# Single-residue changes in a minibinder against UPF0235 protein JT06_07020

The target was the UPF0235 protein JT06_07020 from Desulfobulbaceae.

Target sequence: METGESAMPCLTVQRDGTVGIWVYVQPRASKSGITGIHDGCLKLAITSPPVDNKANRAVAAFLADLFKISQKNIKLSSGDKSRRKLFILAGVTFAELQERIEPIVLRG

Starting binder, 78 residues: HPPNLTPAEEEADDRRFLAEMAALSEEDFETFNKLAALYLWNPEAYRRLAREDPEDAAMFLYKYRRFLAFQAYAKRRQ

Modelled complex:
Amino acid sequence: METGESAMPCLTVQRDGTVGIWVYVQPRASKSGITGIHDGCLKLAITSPPVDNKANRAVAAFLADLFKISQKNIKLSSGDKSRRKLFILAGVTFAELQERIEPIVLRG
Amino acid sequence: HPPNLTPAEEEADDRRFLAEMAALSEEDFETFNKLAALYLWNPEAYRRLAREDPEDAAMFLYKYRRFLAFQAYAKRRQ
Repeated sequence: METGESAMPCLTVQRDGTVGIWVYVQPRASKSGITGIHDGCLKLAITSPPVDNKANRAVAAFLADLFKISQKNIKLSSGDKSRRKLFILAGVTFAELQERIEPIVLRG
Repeated sequence: HPPNLTPAEEEADDRRFLAEMAALSEEDFETFNKLAALYLWNPEAYRRLAREDPEDAAMFLYKYRRFLAFQAYAKRRQ
């Protein structure tokens, strides 16, 4: 299946040289994990209830572990009360982010 | 960054890159992000677009290489 038209646009370059990642959050999952791409977002299951601040913190913690960066380097930029969220990542390069998510998304 | 830059020269190079990114119109910035996504995740589609507009592709690669260089230097300073 060619998903190349969708490209993996979940990663975006920010004007300040940092990278953003669009995430579509599925709360109340049995385990945390990447479940695919949804409408240009990295689709992420989390075990937390759908409570705004807890869900946001759970996503940030998952991303920190996935990309091996400090949670302090992850800021929610958009989507505080939405399942579609933009997180800004510092301390990690675009290439490193691609390397971490490409095999999971392309194989899933 | 060229090799062997002093810290002041590296900072100046970083400021220049950020000024160039800030100067992009919304349309050009959006296009840059679309091409970066294709370049990474759908190289066949990227190559098709690059053949259709080689000048646009060259401008994209110039900015993209600058972005990668900026990121590499920023990471080393952390």

The target site combined a strand bearing Val13, the adjoining Arg15–Asp16 loop and a helix beginning at Phe94. The binder met it mainly through helices 2 and 4. All structures and outcomes described here were computed rather than measured, and real binding may differ.

## 1. Tyr73Arg

The predicted result of Tyr73Arg was a gain in binding. Neither side chain at this helix 4 position made steady contact with the target, so the contacts did not explain the improvement. The change was carried forward.

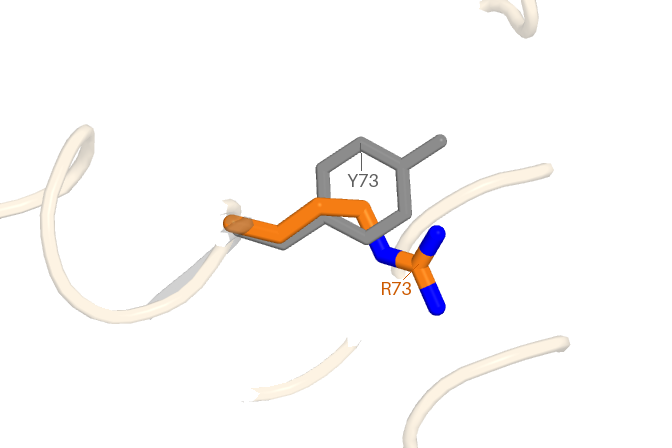
Tyr73Arg, with the old side chain in gray and the new one in orange; target residues, blue in other close-ups, are too distant to be drawn. Dashes in these pictures mark polar contacts in a single prediction; only those that persist from model to model count as bonds in the text.

## 2. Phe29Leu

In modelled binding, the Phe29Leu variant paralleled the best design so far. On helix 2, phenylalanine had rested against target Gln14 and Arg15, whereas the smaller leucine reached only Arg15. The backbone of binder Ala22 gained a hydrogen bond to that arginine, perhaps compensating. Phe29 was retained.

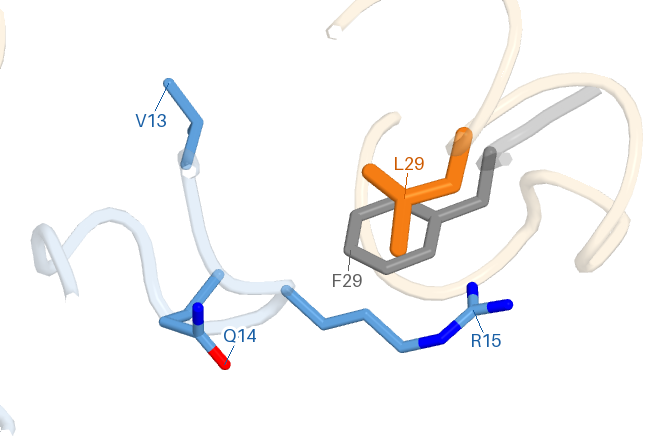
Phe29Leu beside target Val13, Gln14 and Arg15.

## 3. Leu49Ala

Leu49Ala seemed neutral for binding in the prediction. This helix 3 leucine had only grazed target Gly4, so little was given up when alanine made no steady contact. Leu49 stayed.

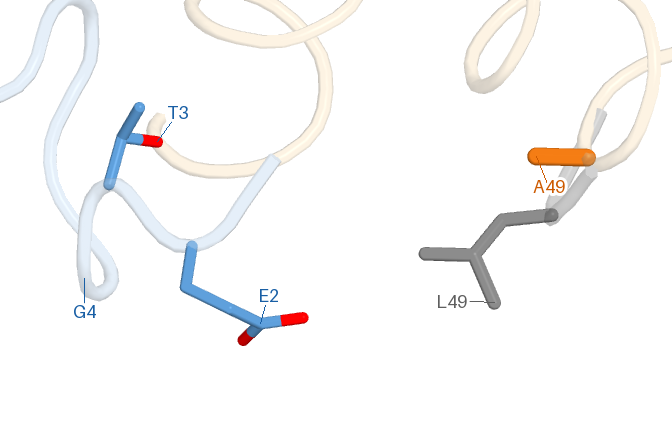
Leu49Ala near target Glu2, Thr3 and Gly4.

## 4. Lys75Arg

With Lys75Arg, the binder was expected to be neither a tighter nor a looser partner. Arginine preserved the salt bridge from helix 4 to target Glu96, as its positive charge would suggest, while its packing shifted from target Thr93 to Glu96. The change was not adopted.

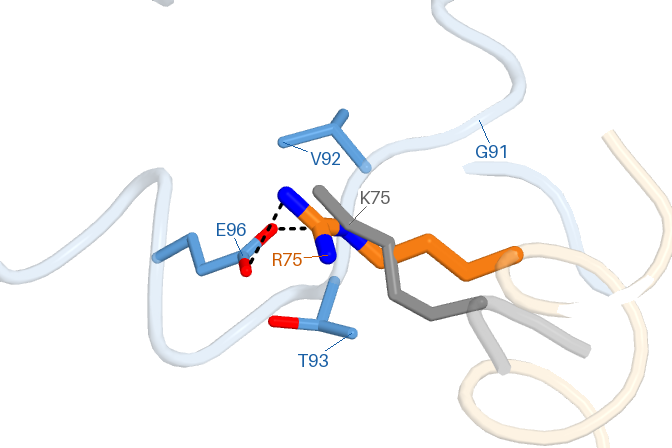
Lys75Arg with target Gly91, Val92, Thr93 and Glu96.

## 5. Ala36Ile

The Ala36Ile variant was predicted to bind more avidly than the best design so far. Alanine on helix 2 had made no lasting target contact, but isoleucine reached target Phe94. The larger hydrophobic side chain probably filled unused space beside the aromatic ring. Binder Trp41 also gained contact with target Ala7, and Ile36 was carried forward.

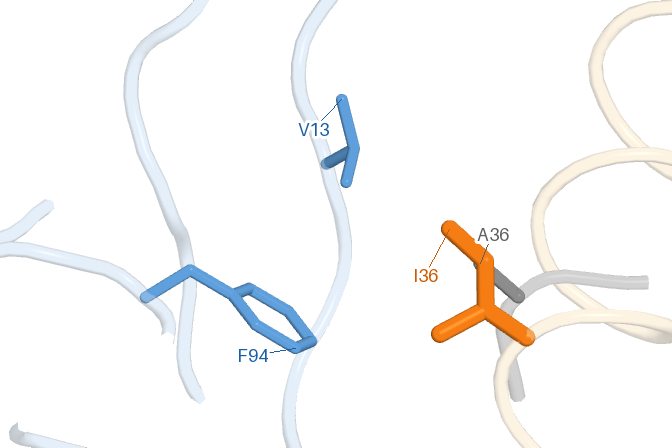
Ala36Ile beside target Val13 and Phe94.

## 6. Phe67Leu

The prediction for Phe67Leu was no change in binding. Leucine on helix 4 maintained the contacts with target Val13 and Phe94 and added Gly17, suggesting that this hydrophobic patch did not require an aromatic partner. Phe67 was retained.

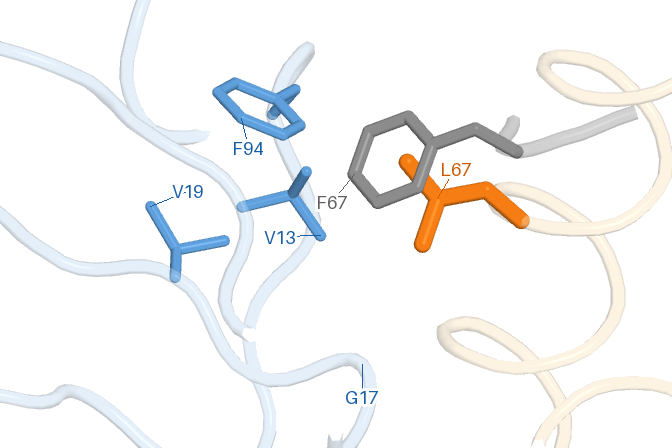
Phe67Leu among target Val13, Gly17, Val19 and Phe94.

## 7. Phe70Tyr

Computed binding for Phe70Tyr matched that of the best design so far. Either ring on helix 4 lay against target Gly17, and the added hydroxyl found no target partner. The salt bridge from binder Glu26 to target Arg15 disappeared without evident cost. Phe70 stayed.

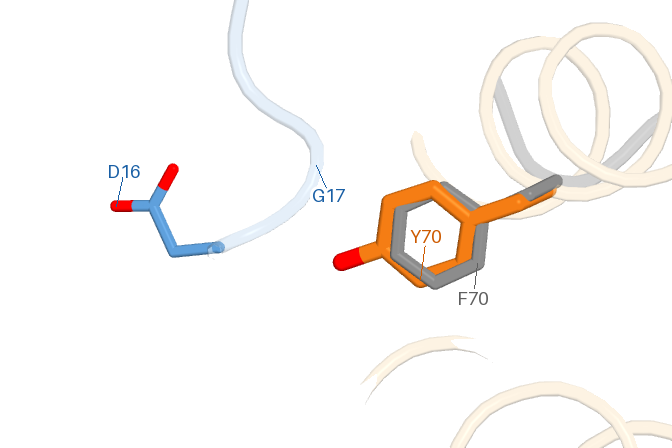
Phe70Tyr near target Asp16 and Gly17.

## 8. Lys75Met

Lys75Met appeared to leave predicted binding unaltered. Uncharged methionine gave up the salt bridge to target Glu96 and lay along target Gly91, Val92 and Thr93. Either the charge pair contributed little or the broader packing made up for it. Lys75 was kept.

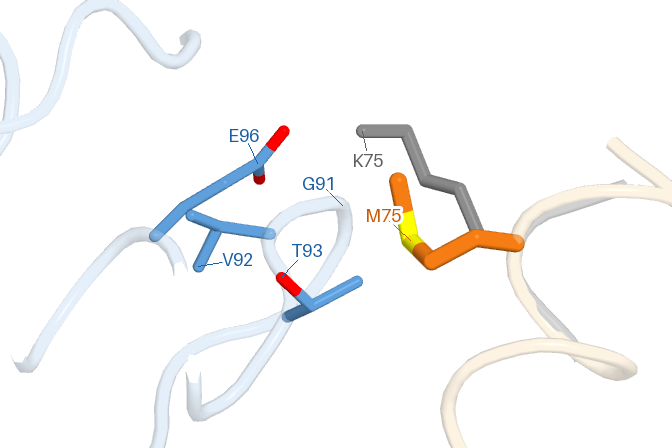
Lys75Met with target Gly91, Val92, Thr93 and Glu96.

## 9. Asn33Phe

Introducing Asn33Phe made the binder a far looser partner in the prediction. Asparagine on helix 2 had packed against target Thr12 and Val13 and hydrogen-bonded to the Val13 backbone. Phenylalanine touched more of the target, adding Leu11 and Phe94, but could not form that bond. The extra packing apparently could not replace a polar partner for the strand, and the change was discarded.

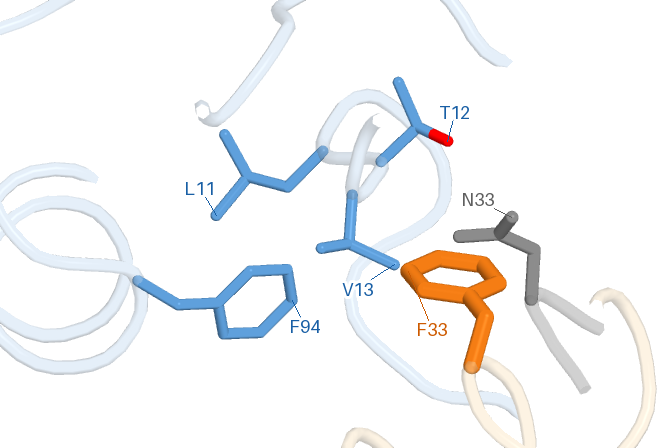
Asn33Phe among target Leu11, Thr12, Val13 and Phe94.

## 10. Asn33Met

The Asn33Met variant was expected to bind less avidly than the best design so far. Methionine lost the backbone hydrogen bond and only brushed target Val13. The penalty was smaller than with phenylalanine, but losses with both a flexible chain and a rigid ring pointed to the missing bond as a shared cause. Asn33 remained.

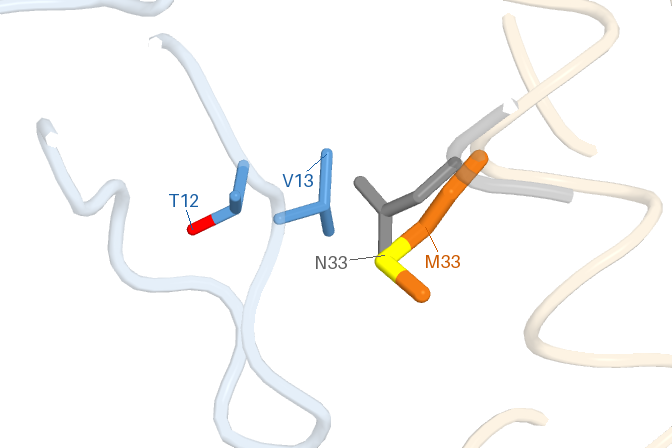
Asn33Met beside target Thr12 and Val13.

## 11. Leu18Ile

For Leu18Ile, the computed outcome was unchanged binding. Both isomers on helix 1 leaned against target Asp16, a contact that seemed indifferent to where the side chain branched. Leu18 was retained.

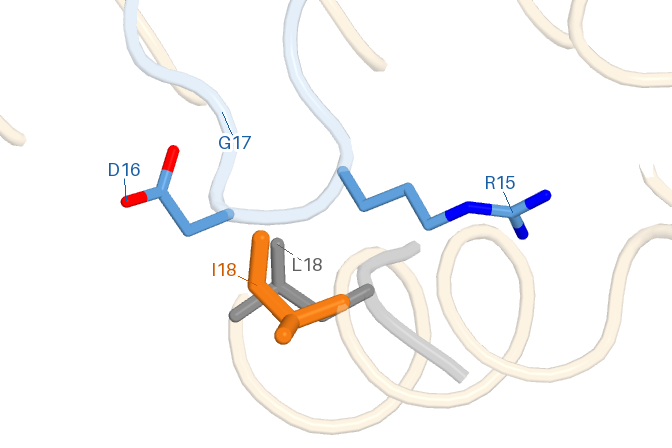
Leu18Ile near target Arg15, Asp16 and Gly17.

## 12. Phe29His

The Phe29His variant outperformed the best design so far in predicted binding. Histidine kept the packing against target Arg15, lost that against Gln14 and formed a hydrogen bond to the target Val13 backbone. The backbones of binder Ala22 and Ser25 gained hydrogen bonds to Arg15, while binder Glu26 lost its salt bridge.

Leucine at this position had given similar packing and the Ala22 bond without benefit. The polar ring's bond to the strand was therefore a plausible source of the gain. His29 was carried forward.

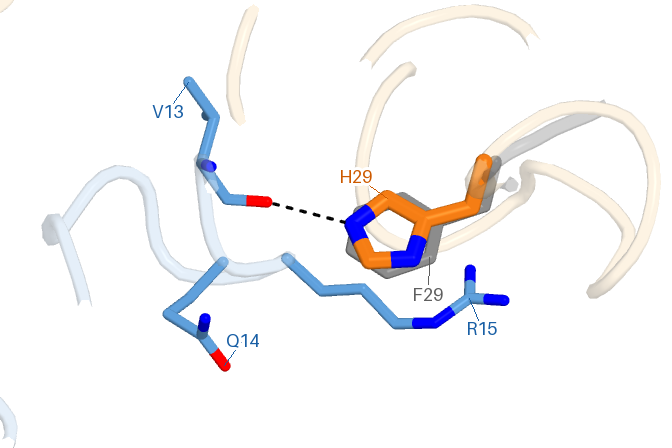
Phe29His beside target Val13, Gln14 and Arg15.

## 13. Phe67Asn

Phe67Asn appeared to hurt modelled binding severely. Phenylalanine had spanned target Val13 and Phe94. Asparagine instead contacted Thr12 and Val13 and hydrogen-bonded to the Val13 backbone, but with the binder in a different pose, so this bond was not a simple addition to the old interface. Since leucine had been tolerated, the loss of hydrophobic bulk was the likely cause. The change was rejected.

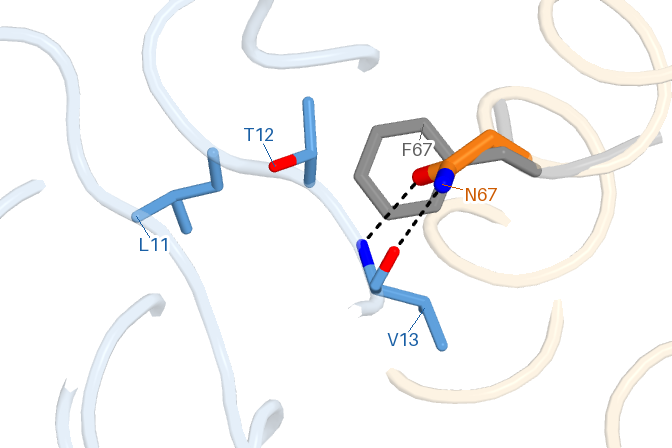
Phe67Asn with target Leu11, Thr12 and Val13, the old binder superimposed on the new pose.

## 14. Leu24Met

With Leu24Met, the binder was predicted to be an unchanged partner. This loop residue hydrogen-bonded to target Arg15 through its backbone in both cases, which probably made the side-chain exchange unimportant. The binder's Glu26 salt bridge returned without evident benefit. Leu24 stayed.

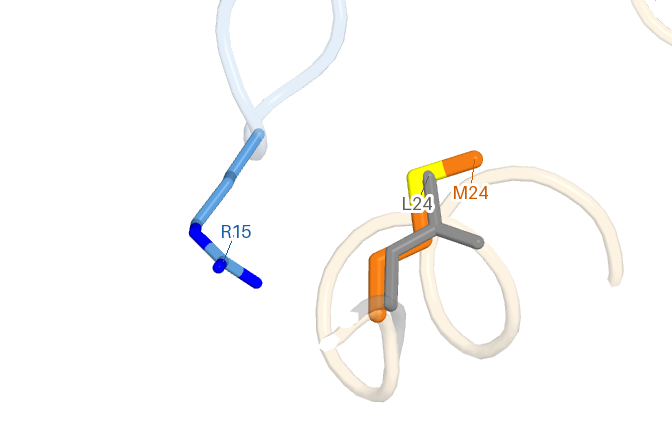
Leu24Met next to target Arg15.

## 15. Ala37Val

The Ala37Val variant was expected to bind about as well as the best design so far. Valine on helix 2 kept the contact with target Pro9 and added Met8, but this extra packing apparently counted for little. Ala37 was retained.

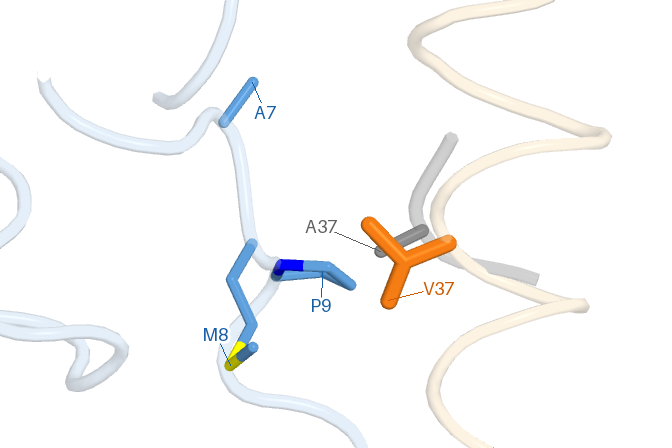
Ala37Val near target Ala7, Met8 and Pro9.

## 16. Tyr64Ile

The predicted result of Tyr64Ile was a large gain in binding. Tyrosine on helix 4 had packed against target Phe94, whereas isoleucine had no steady target contact, so direct contacts did not account for the gain.

Elsewhere, binder Lys34 gained a hydrogen bond to the target Gly4 backbone and contact with target Ser6, and the backbone of binder Ala37 bonded to target Gln98. Binder Leu18, Ala37 and Leu40 lost their packing against target Asp16, Pro9 and Gln98, respectively. Removing the bulky ring may have let helix 2 settle more favorably on the target. The change was kept.

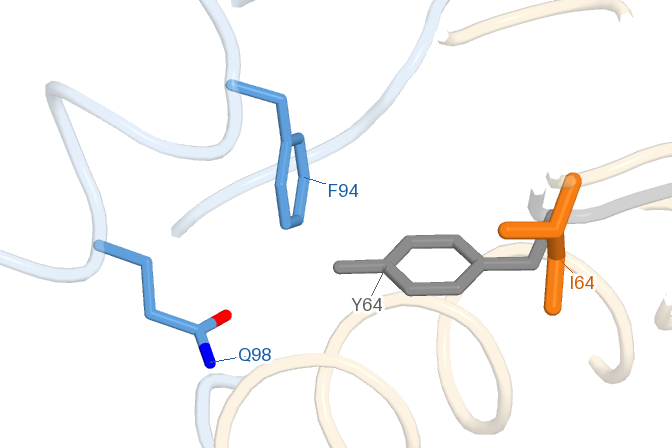
Tyr64Ile with target Phe94 and Gln98.

## Final design and target preferences

The best design overall combined Tyr73Arg, Ala36Ile, Phe29His and Tyr64Ile, and was predicted to bind far better than the starting binder, with a confidently modelled interface.

Final sequence: HPPNLTPAEEEADDRRFLAEMAALSEEDHETFNKLIALYLWNPEAYRRLAREDPEDAAMFLYKIRRFLAFQARAKRRQ

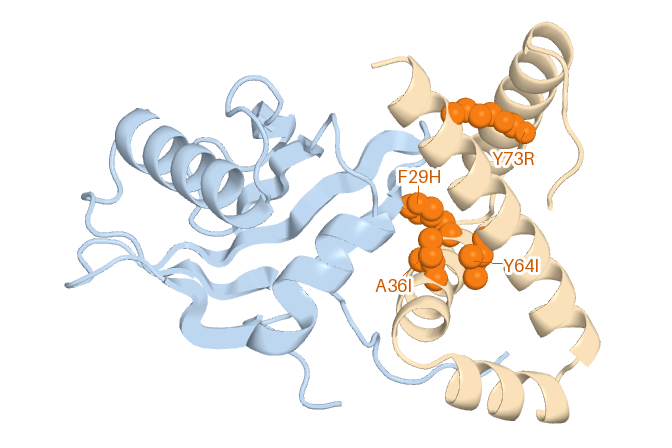
The final complex, with the target in pale blue, the binder in pale orange and the side chains that differ from the start as orange spheres.

The predictions favored polar side chains at binder positions 29 and 33, where histidine and asparagine hydrogen-bonded to the target Val13 backbone. Nearby they favored hydrophobic packing: isoleucine at binder position 36 against target Phe94, and phenylalanine or leucine at 67 against target Val13 and Phe94. Isoleucine at binder position 64 and arginine at 73 were each preferred to tyrosine, although neither steadily touched the target.

Around this core, binder backbone groups at positions 21, 22 and 24 held target Arg15, and binder Lys34 and Leu35 met the target's N-terminal segment. The salt bridges from binder Glu26 and Lys75 each appeared dispensable, and the changes tried at binder positions 18, 24, 37, 49 and 70 made little difference. The predictions disfavored replacing binder Asn33 with a large nonpolar side chain, even one that added packing, and replacing binder Phe67 with a small polar one.